Scientist: The target is an MmcQ/YjbR family DNA-binding protein from the Terrabacteria group: MTDTQLNRFINYAKTLNGSDIYYRESWGCYYFSLLGKSFGMLKPESLTLKGDPEENITLRDMYSDVTPGYYSNKVHWNSIALPTDQLSPEQIEKMILNSYTLVYANLSQKNKELINES

The starting nanobody, numbered sequentially along its chain, is: QLQLVESGGGLVQPGGSLRLSCEASGFTFTGSVMAWYRQAPGKQRELVAFISRNAFEMYADSVKGRFTISRDNAKNTVYLQMNSLRPEDTAIYYCAKWVRESKTGPKRYWGKGTPVTVSS

Predicted structure:
Amino acid sequence: MTDTQLNRFINYAKTLNGSDIYYRESWGCYYFSLLGKSFGMLKPESLTLKGDPEENITLRDMYSDVTPGYYSNKVHWNSIALPTDQLSPEQIEKMILNSYTLVYANLSQKNKELINES
Amino acid sequence: QLQLVESGGGLVQPGGSLRLSCEASGFTFTGSVMAWYRQAPGKQRELVAFISRNAFEMYADSVKGRFTISRDNAKNTVYLQMNSLRPEDTAIYYCAKWVRESKTGPKRYWGKGTPVTVSS
């Protein structure tokens, strides 16, 4: 994946309210986080995202480039092989938003209010 | 008992529109991911679109921009609005739900299907 395409997903994740996107040089990986909880891991060869278990199974059936998350709970996480010609950048951004939304929904009411104030 | 009943199929001219409906019973509809598949003659059944309980929705590339999936939780019904229909959309359309994951892959329950013909 080119640096321009990698930066597209990083910049999209940065627009999500309360997100903290940071690079771990030792692993060559960007972490997408919300109040210390991961909603994504981005490497040049893959993007790993959270999803509802039934969504995750359905996405794997729809796209051969989507597989269970290797280093993550396989029920709740999928990995997208990159680059892909099966998913557009816009579709991948929708999946990033969905992952963020699932993590946000599981936050306490106090933490949701904290995010809405920032 | 689990039931999925599709309706709304028929014969339509190229460029036309149809709205498919799937009434569901026998499970918690609001908590389920619902999907539409189709099977053209001589081809394998393929996933067309799905919608999650929180309205996350995705489409096969062949129908993106032309088809819209939606749900009405009060009626336990999922819809497929099909616009700008093409002859290659001719198929039997099936409503589906995942019932369990197993070692051999996920298991799906299917309705009987509703035929759609795009011709003339």

Colleague: Every structure and every effect on binding here is a computer prediction, not a measurement.

Scientist: Binder V33, in CDR1, rests against target E54 and E55, with a backbone hydrogen bond to E54. Is V33K worth synthesizing for tighter binding?

Colleague: No, it is predicted to bind far worse, so the starting design remains the current lead. The mutant has no reliable placement on the target. Lysine might seem to suit these acidic neighbours, but it may be too long for the space.

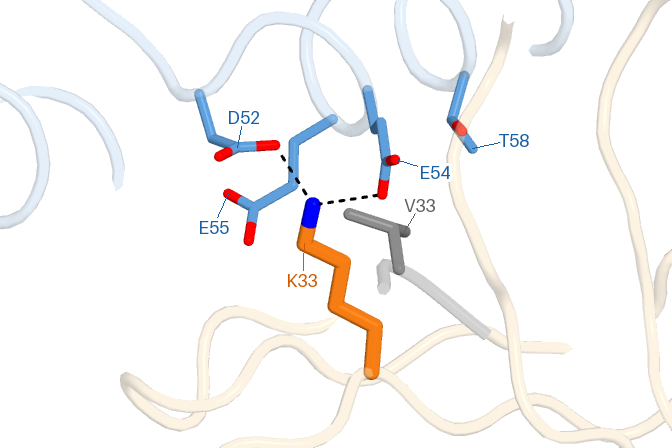
Binder V33K near target D52, E54, E55 and T58, with the old side chain gray, the new one orange and target residues blue. Here and below, any dashes link polar atoms that lie close in one sampled model; the discussion ignores those that don't recur across predictions.

Scientist: Binder V99, in CDR3, has no lasting contact with the target. Could V99S weaken the interaction?

Colleague: Unlikely; predicted binding stays similar, and the change is not kept. Serine doesn't engage the target either, which probably explains why its polarity matters little.

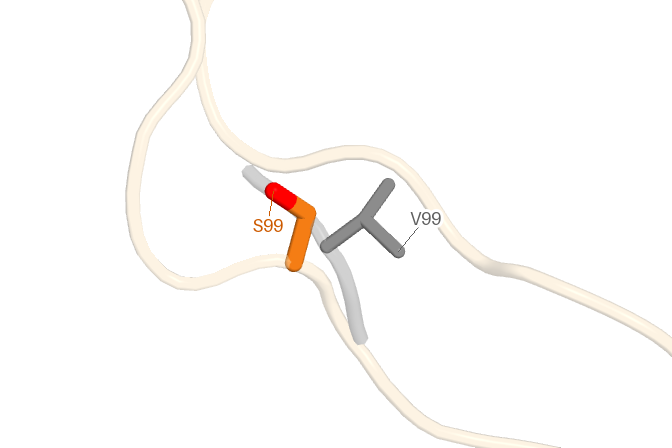
Binder V99S, with no target residue close enough to be drawn.

Scientist: In CDR2, binder S52 lies against target E55 and hydrogen-bonds to it. Is S52G predicted to strengthen or weaken binding?

Colleague: It is predicted to strengthen it, and this mutant becomes the current lead. Glycine only grazes target E55, but binder R53 gains a backbone hydrogen bond to that residue. Removing the side chain may give the loop room or flexibility to settle against the target.

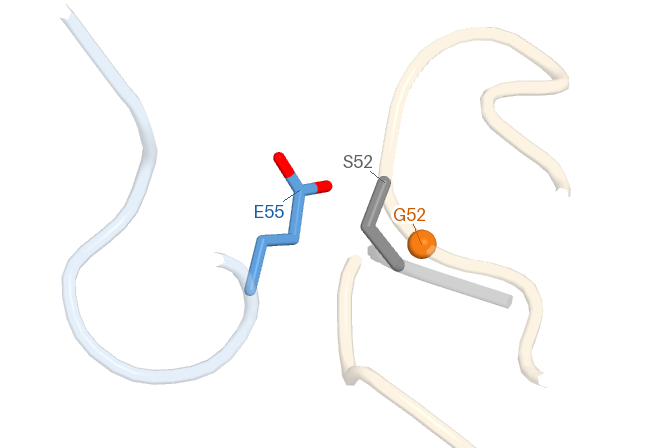
Binder S52G beside target E55.

Scientist: Binder W98, in CDR3, contacts target I57 and T58 and hydrogen-bonds to T58. Does the binder attach better after W98S?

Colleague: No, about as before in the prediction, so tryptophan stays. Serine merely brushes target E54 and T58, suggesting that the large ring adds little overall despite its contacts.

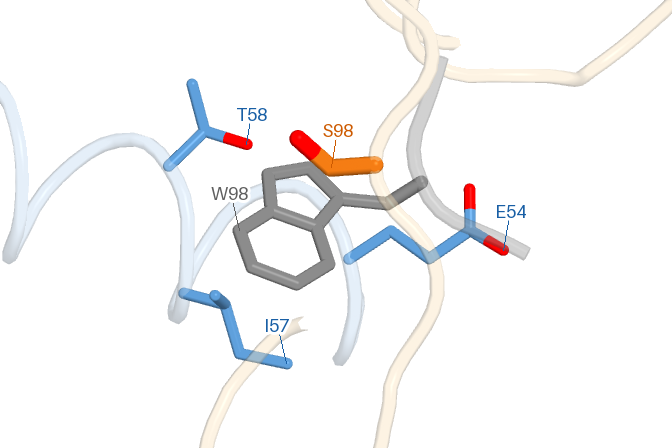
Binder W98S with target E54, I57 and T58.

Scientist: Binder M58, in CDR2, nestles among target L59, Y63, Q91 and M95. True or false: M58D makes a weaker binder.

Colleague: True, predicted binding becomes far weaker. Aspartate touches target M62 and Y63 and hydrogen-bonds to Y63 and Q91, but leaves L59 and M95. Binder Y59 loses its backbone bond to target Y63, and binder L47 its contact with target D61. The new bonds probably cannot repay the cost of putting a charge in a largely hydrophobic patch.

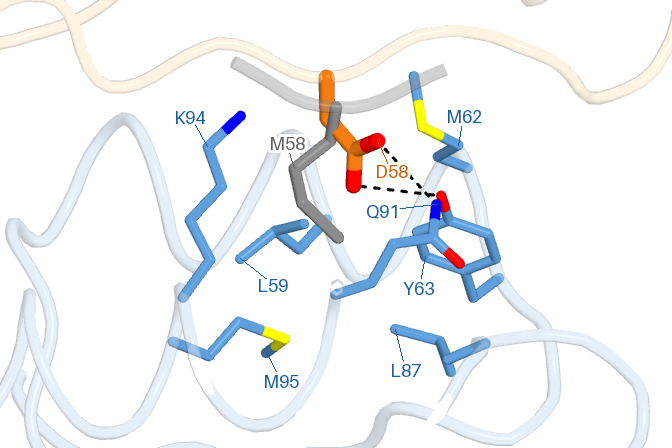
Binder M58D among target L59, M62, Y63, L87, Q91, K94 and M95.

Scientist: Binder E57, in CDR2, makes a backbone hydrogen bond to target K94. Should E57D be avoided?

Colleague: No, it boosts predicted binding and joins S52G in the current lead. Aspartate keeps the backbone bond and adds a salt bridge to target K94, although binder F56 loses a contact with target L59. The shorter side chain likely positions the same charge better for the lysine.

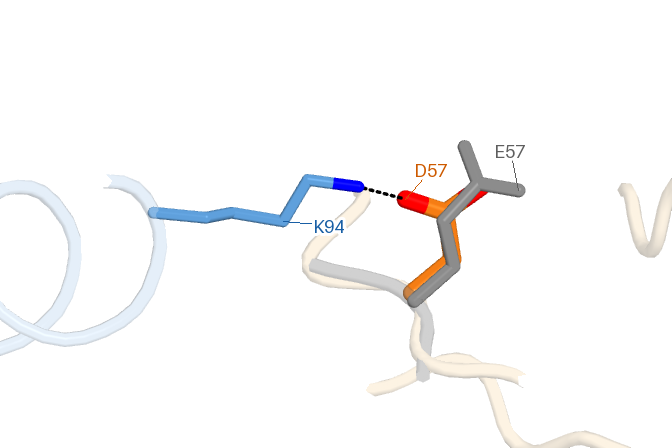
Binder E57D beside target K94.

Scientist: Binder F56, in CDR2, sits against target E55, K94, M95 and N98. Is F56V worth making for tighter binding?

Colleague: No, it is expected to bind much worse. No dependable bound arrangement emerges, so its contacts are unknown. Valine is hydrophobic too, but probably too small to span the surface the ring covers.

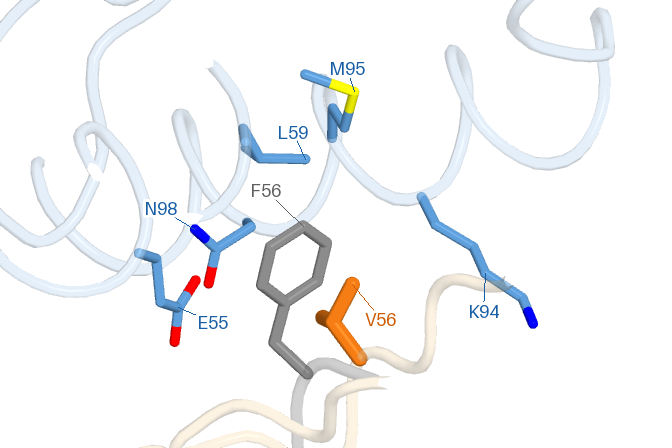
Binder F56V with target E55, L59, K94, M95 and N98.

Scientist: Binder P106, in CDR3, leans on target I57. Could P106A weaken the interaction?

Colleague: Unlikely; modelled binding stays similar, and proline is retained. Alanine still meets target I57, while binder W98 gains packing against target T58 and D61. Proline's rigid ring seems unnecessary for this small nonpolar contact.

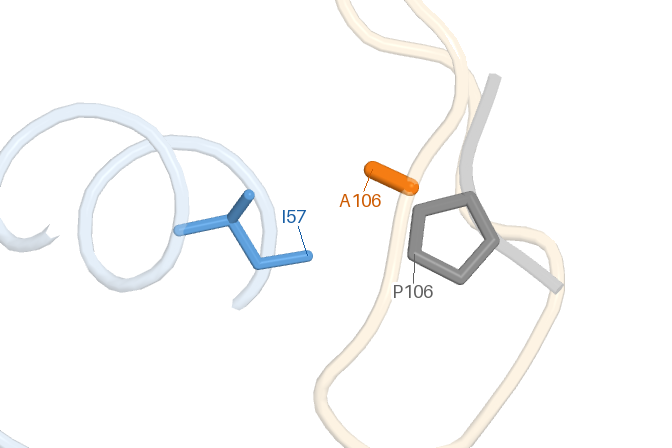
Binder P106A beside target I57.

Scientist: Binder R100, in CDR3, just skims target I57 and V75. Does R100K strengthen or weaken predicted binding?

Colleague: Neither; it stays about the same, as does the current lead. Lysine makes no persistent contact, and binder K97 loses its salt bridge to target E54. Both the light touch and that bridge may contribute little.

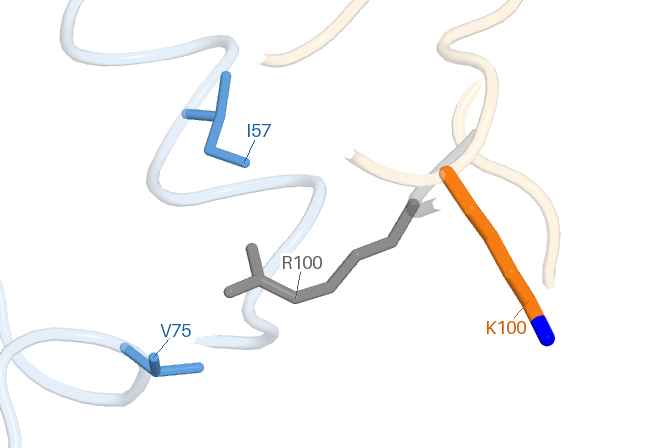
Binder R100K near target I57 and V75.

Scientist: In CDR2, binder G52 grazes target E55, and binder Y59 has a backbone hydrogen bond to target Y63. Does G52K+Y59I attach better?

Colleague: No, it is predicted to attach far less well. The lysine forms salt bridges with target D52 and E55, while the isoleucine only brushes target M62, Y63 and Q91. Binder R53 loses its salt bridge to target D52 and backbone bond to target E55, and binder D57 loses its backbone bond to target K94. Binder R53 gains a hydrogen bond to target N98, and binder W98 a contact with target E54. Lysine may displace the loop, but the two changes cannot be separated here.

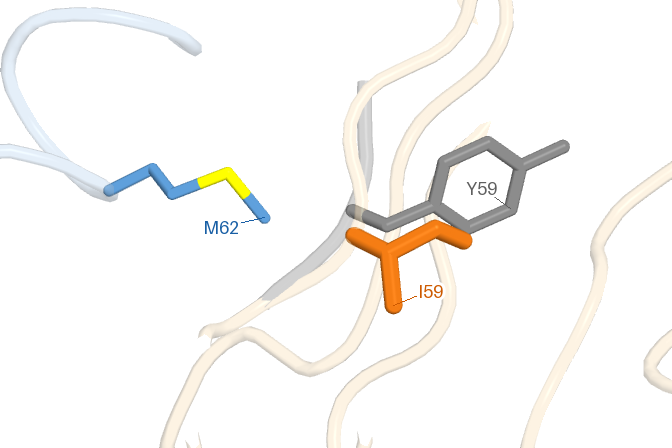
Binder Y59I beside target M62.

Scientist: Take binder G52 alone, with its light touch on target E55. True or false: G52R weakens binding.

Colleague: True, and the predicted loss is large. Arginine lies against target D52 and E55 and forms salt bridges with both, but binder R53 again loses its bonds to them. A long side chain here seems to compete with its neighbour, even when its charge suits the target.

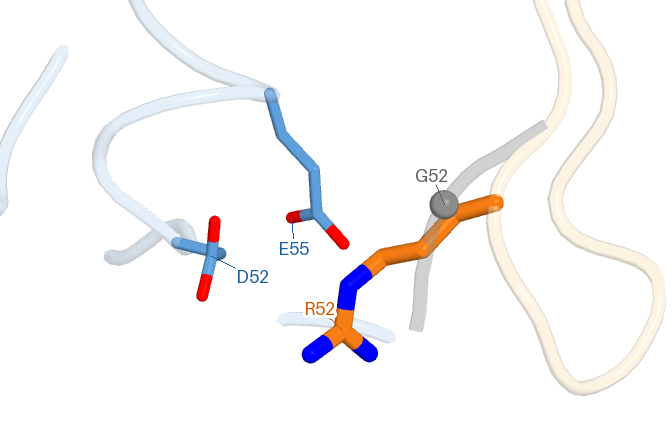
Binder G52R with target D52 and E55.

Scientist: Back at binder F56, the ring covers target E55, K94, M95 and N98. Should F56E be avoided?

Colleague: Yes, predicted binding drops sharply, and the binder's placement is uncertain. Glutamate could in principle pair with target K94, but like valine it lacks the broad aromatic face this site appears to need.

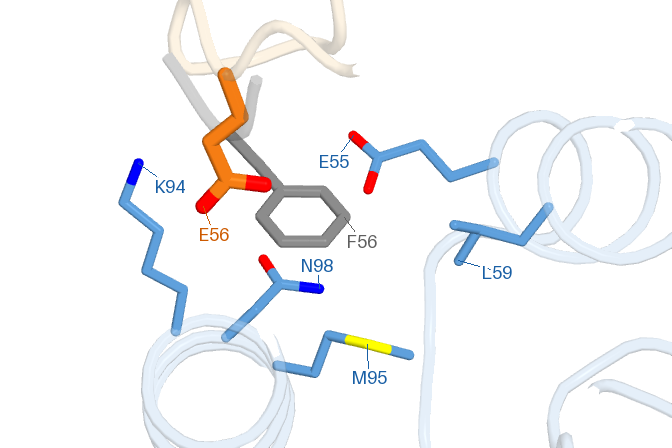
Binder F56E with target E55, L59, K94, M95 and N98.

Scientist: Binder R108, in CDR3, forms a salt bridge with target D61. Is R108N worth synthesizing for tighter binding?

Colleague: No, it is predicted to bind worse. Asparagine has no stable contact with the target. It is shorter and uncharged, so the missing salt bridge is the likely cause.

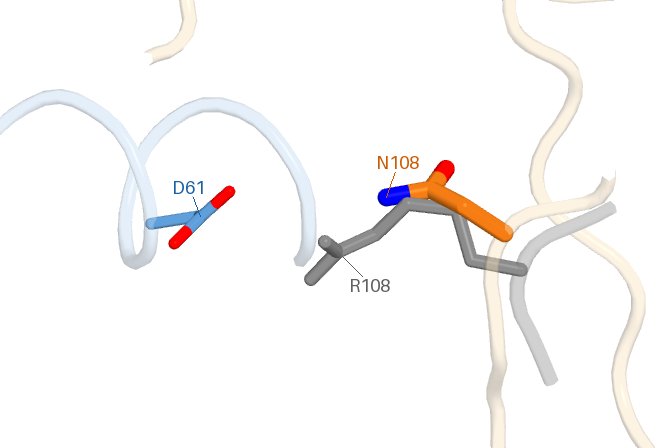
Binder R108N near target D61.

Scientist: Binder F50, in CDR2, presses against target E55, T58, L59 and M62. Could F50I weaken the interaction?

Colleague: Yes, the prediction is weaker binding. Isoleucine retains target E55 and T58 but loses L59 and M62, although binder F56 regains contact with target L59. The ring probably reaches hydrophobic parts of this helix that isoleucine cannot.

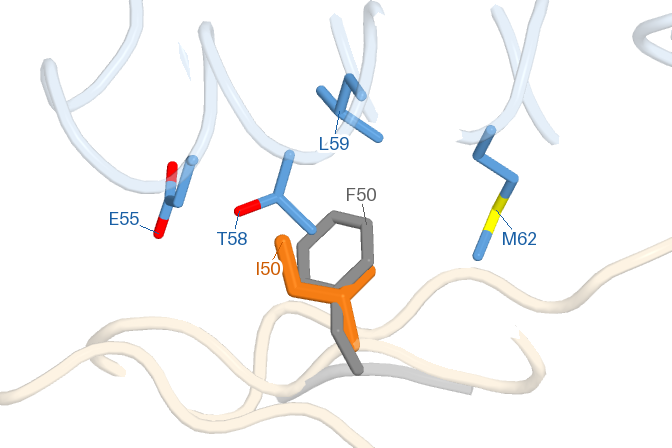
Binder F50I with target E55, T58, L59 and M62.

Scientist: Binder R100 has only that glancing contact with target I57 and V75. Is R100S predicted to strengthen or weaken binding?

Colleague: Neither; predicted binding is about the same, so arginine stays. Serine, like lysine, doesn't hold on to the target, suggesting that neither length nor charge matters much here in the current lead.

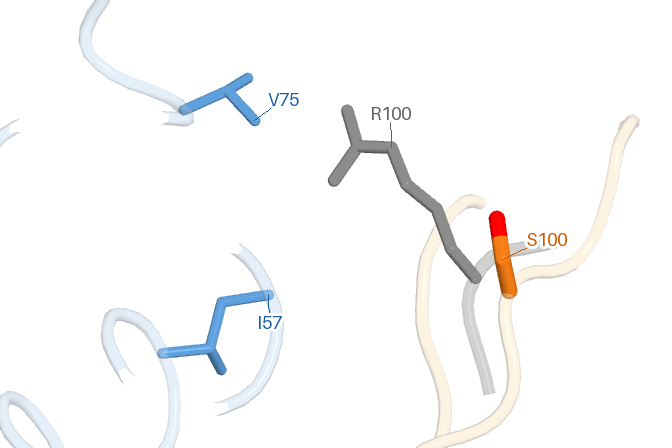
Binder R100S near target I57 and V75.

Scientist: Binder G52 grazes target E55, and binder P106 rests on target I57. Does G52M+P106N attach better?

Colleague: No, modelled attachment is much poorer. Methionine packs against target E55 and asparagine against target I57. However, binder V33 loses its backbone bond to target E54, and binder F56 loses contact with target E55 and M95. Crowding at binder position 52 would fit the lysine and arginine results, though P106N may contribute.

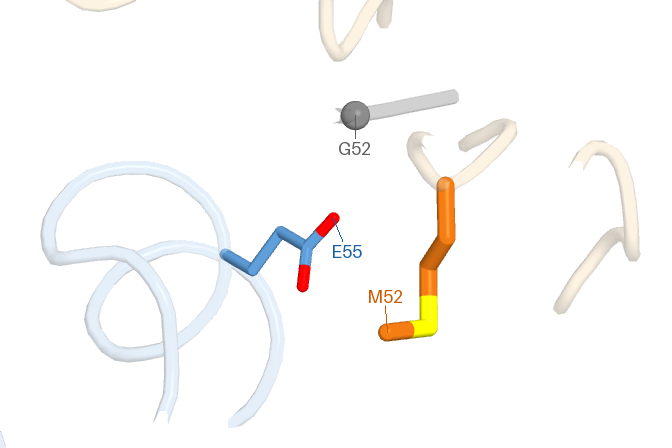
Binder G52M beside target E55.

Scientist: Binder N54, in CDR2, scarcely reaches target T101. True or false: N54T makes a weaker binder.

Colleague: True, it is predicted to be weaker. Threonine lightly touches target N98, and binder R53 loses its backbone bond to target E55. Asparagine can adopt backbone shapes that branched threonine disfavours, so it may be supporting the loop's turn.

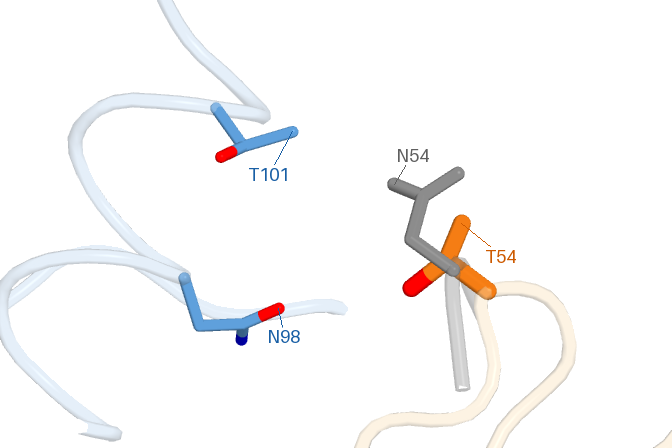
Binder N54T near target N98 and T101.

Scientist: Binder S32, in CDR1, makes faint contact with target E54. Should S32H be avoided?

Colleague: Not necessarily; it is predicted to be neutral, though it is not carried forward. Histidine lies against target E54 and hydrogen-bonds to it. Meanwhile, binder K97 loses its salt bridge to that residue, and binder R53 its backbone bond to target E55. The gains and losses may cancel.

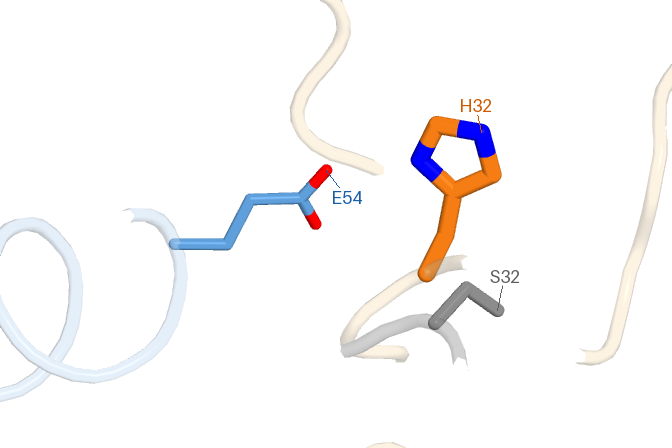
Binder S32H beside target E54.

Scientist: In CDR3, binder W98 contacts target I57 and hydrogen-bonds to target T58, while binder G105 has no regular partner. Is W98I+G105T worth synthesizing for tighter binding?

Colleague: Yes, likely so: predicted binding improves, and both changes enter the current lead. Isoleucine sits against target T58, and threonine brushes target I57. Binder V33 gains packing with target T58, and binder R100 with target P53 and I57, although binder V33 and K97 lose their polar bonds to target E54. The loop may fit more snugly, but neither change can be credited alone.

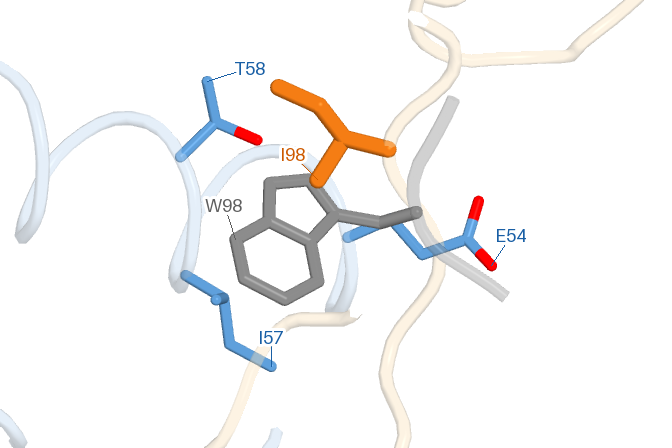
Binder W98I with target E54, I57 and T58.

Scientist: Which design comes out best overall?

Colleague: The one carrying S52G+E57D+W98I+G105T. It is predicted to bind far better than the start, with a confidently modelled interface. Its sequence is: QLQLVESGGGLVQPGGSLRLSCEASGFTFTGSVMAWYRQAPGKQRELVAFIGRNAFDMYADSVKGRFTISRDNAKNTVYLQMNSLRPEDTAIYYCAKIVRESKTTPKRYWGKGTPVTVSS

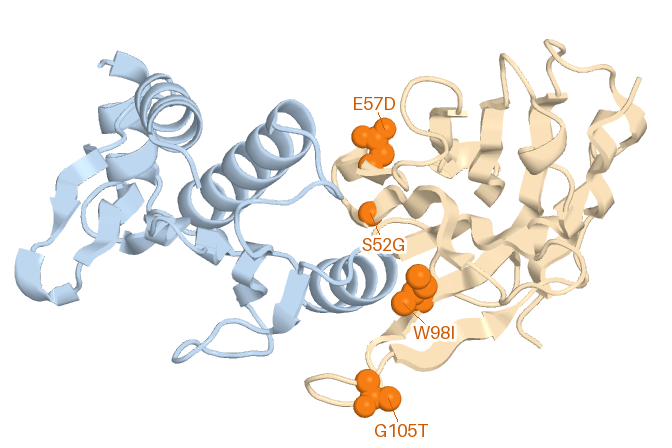
The whole final complex, with the target pale blue, the binder pale orange and side chains that differ from the start as orange spheres.

Scientist: What does this target want from a binder?

Colleague: The predictions favor a hydrophobic CDR2 surface against the target helices bearing L59, M62 and M95, with aromatic rings at binder F50 and F56 and a nonpolar side chain at M58. Around it, they favor matched charges: binder D57 with target K94, binder R108 with target D61, and binder R53 with target D52. Glycine at binder position 52 and asparagine at 54 appear to help R53 keep its place. Binder positions 98, 99, 100 and 106 tolerate the single changes tried, and I98 with T105 is favored as a pair.

In the binder, the predictions argue against bulk at 52, lysine at 33, acids at 56 or 58, and giving up either aromatic ring or R108. They also suggest that a new salt bridge or hydrogen bond offers little when it costs neighbouring residues their own contacts.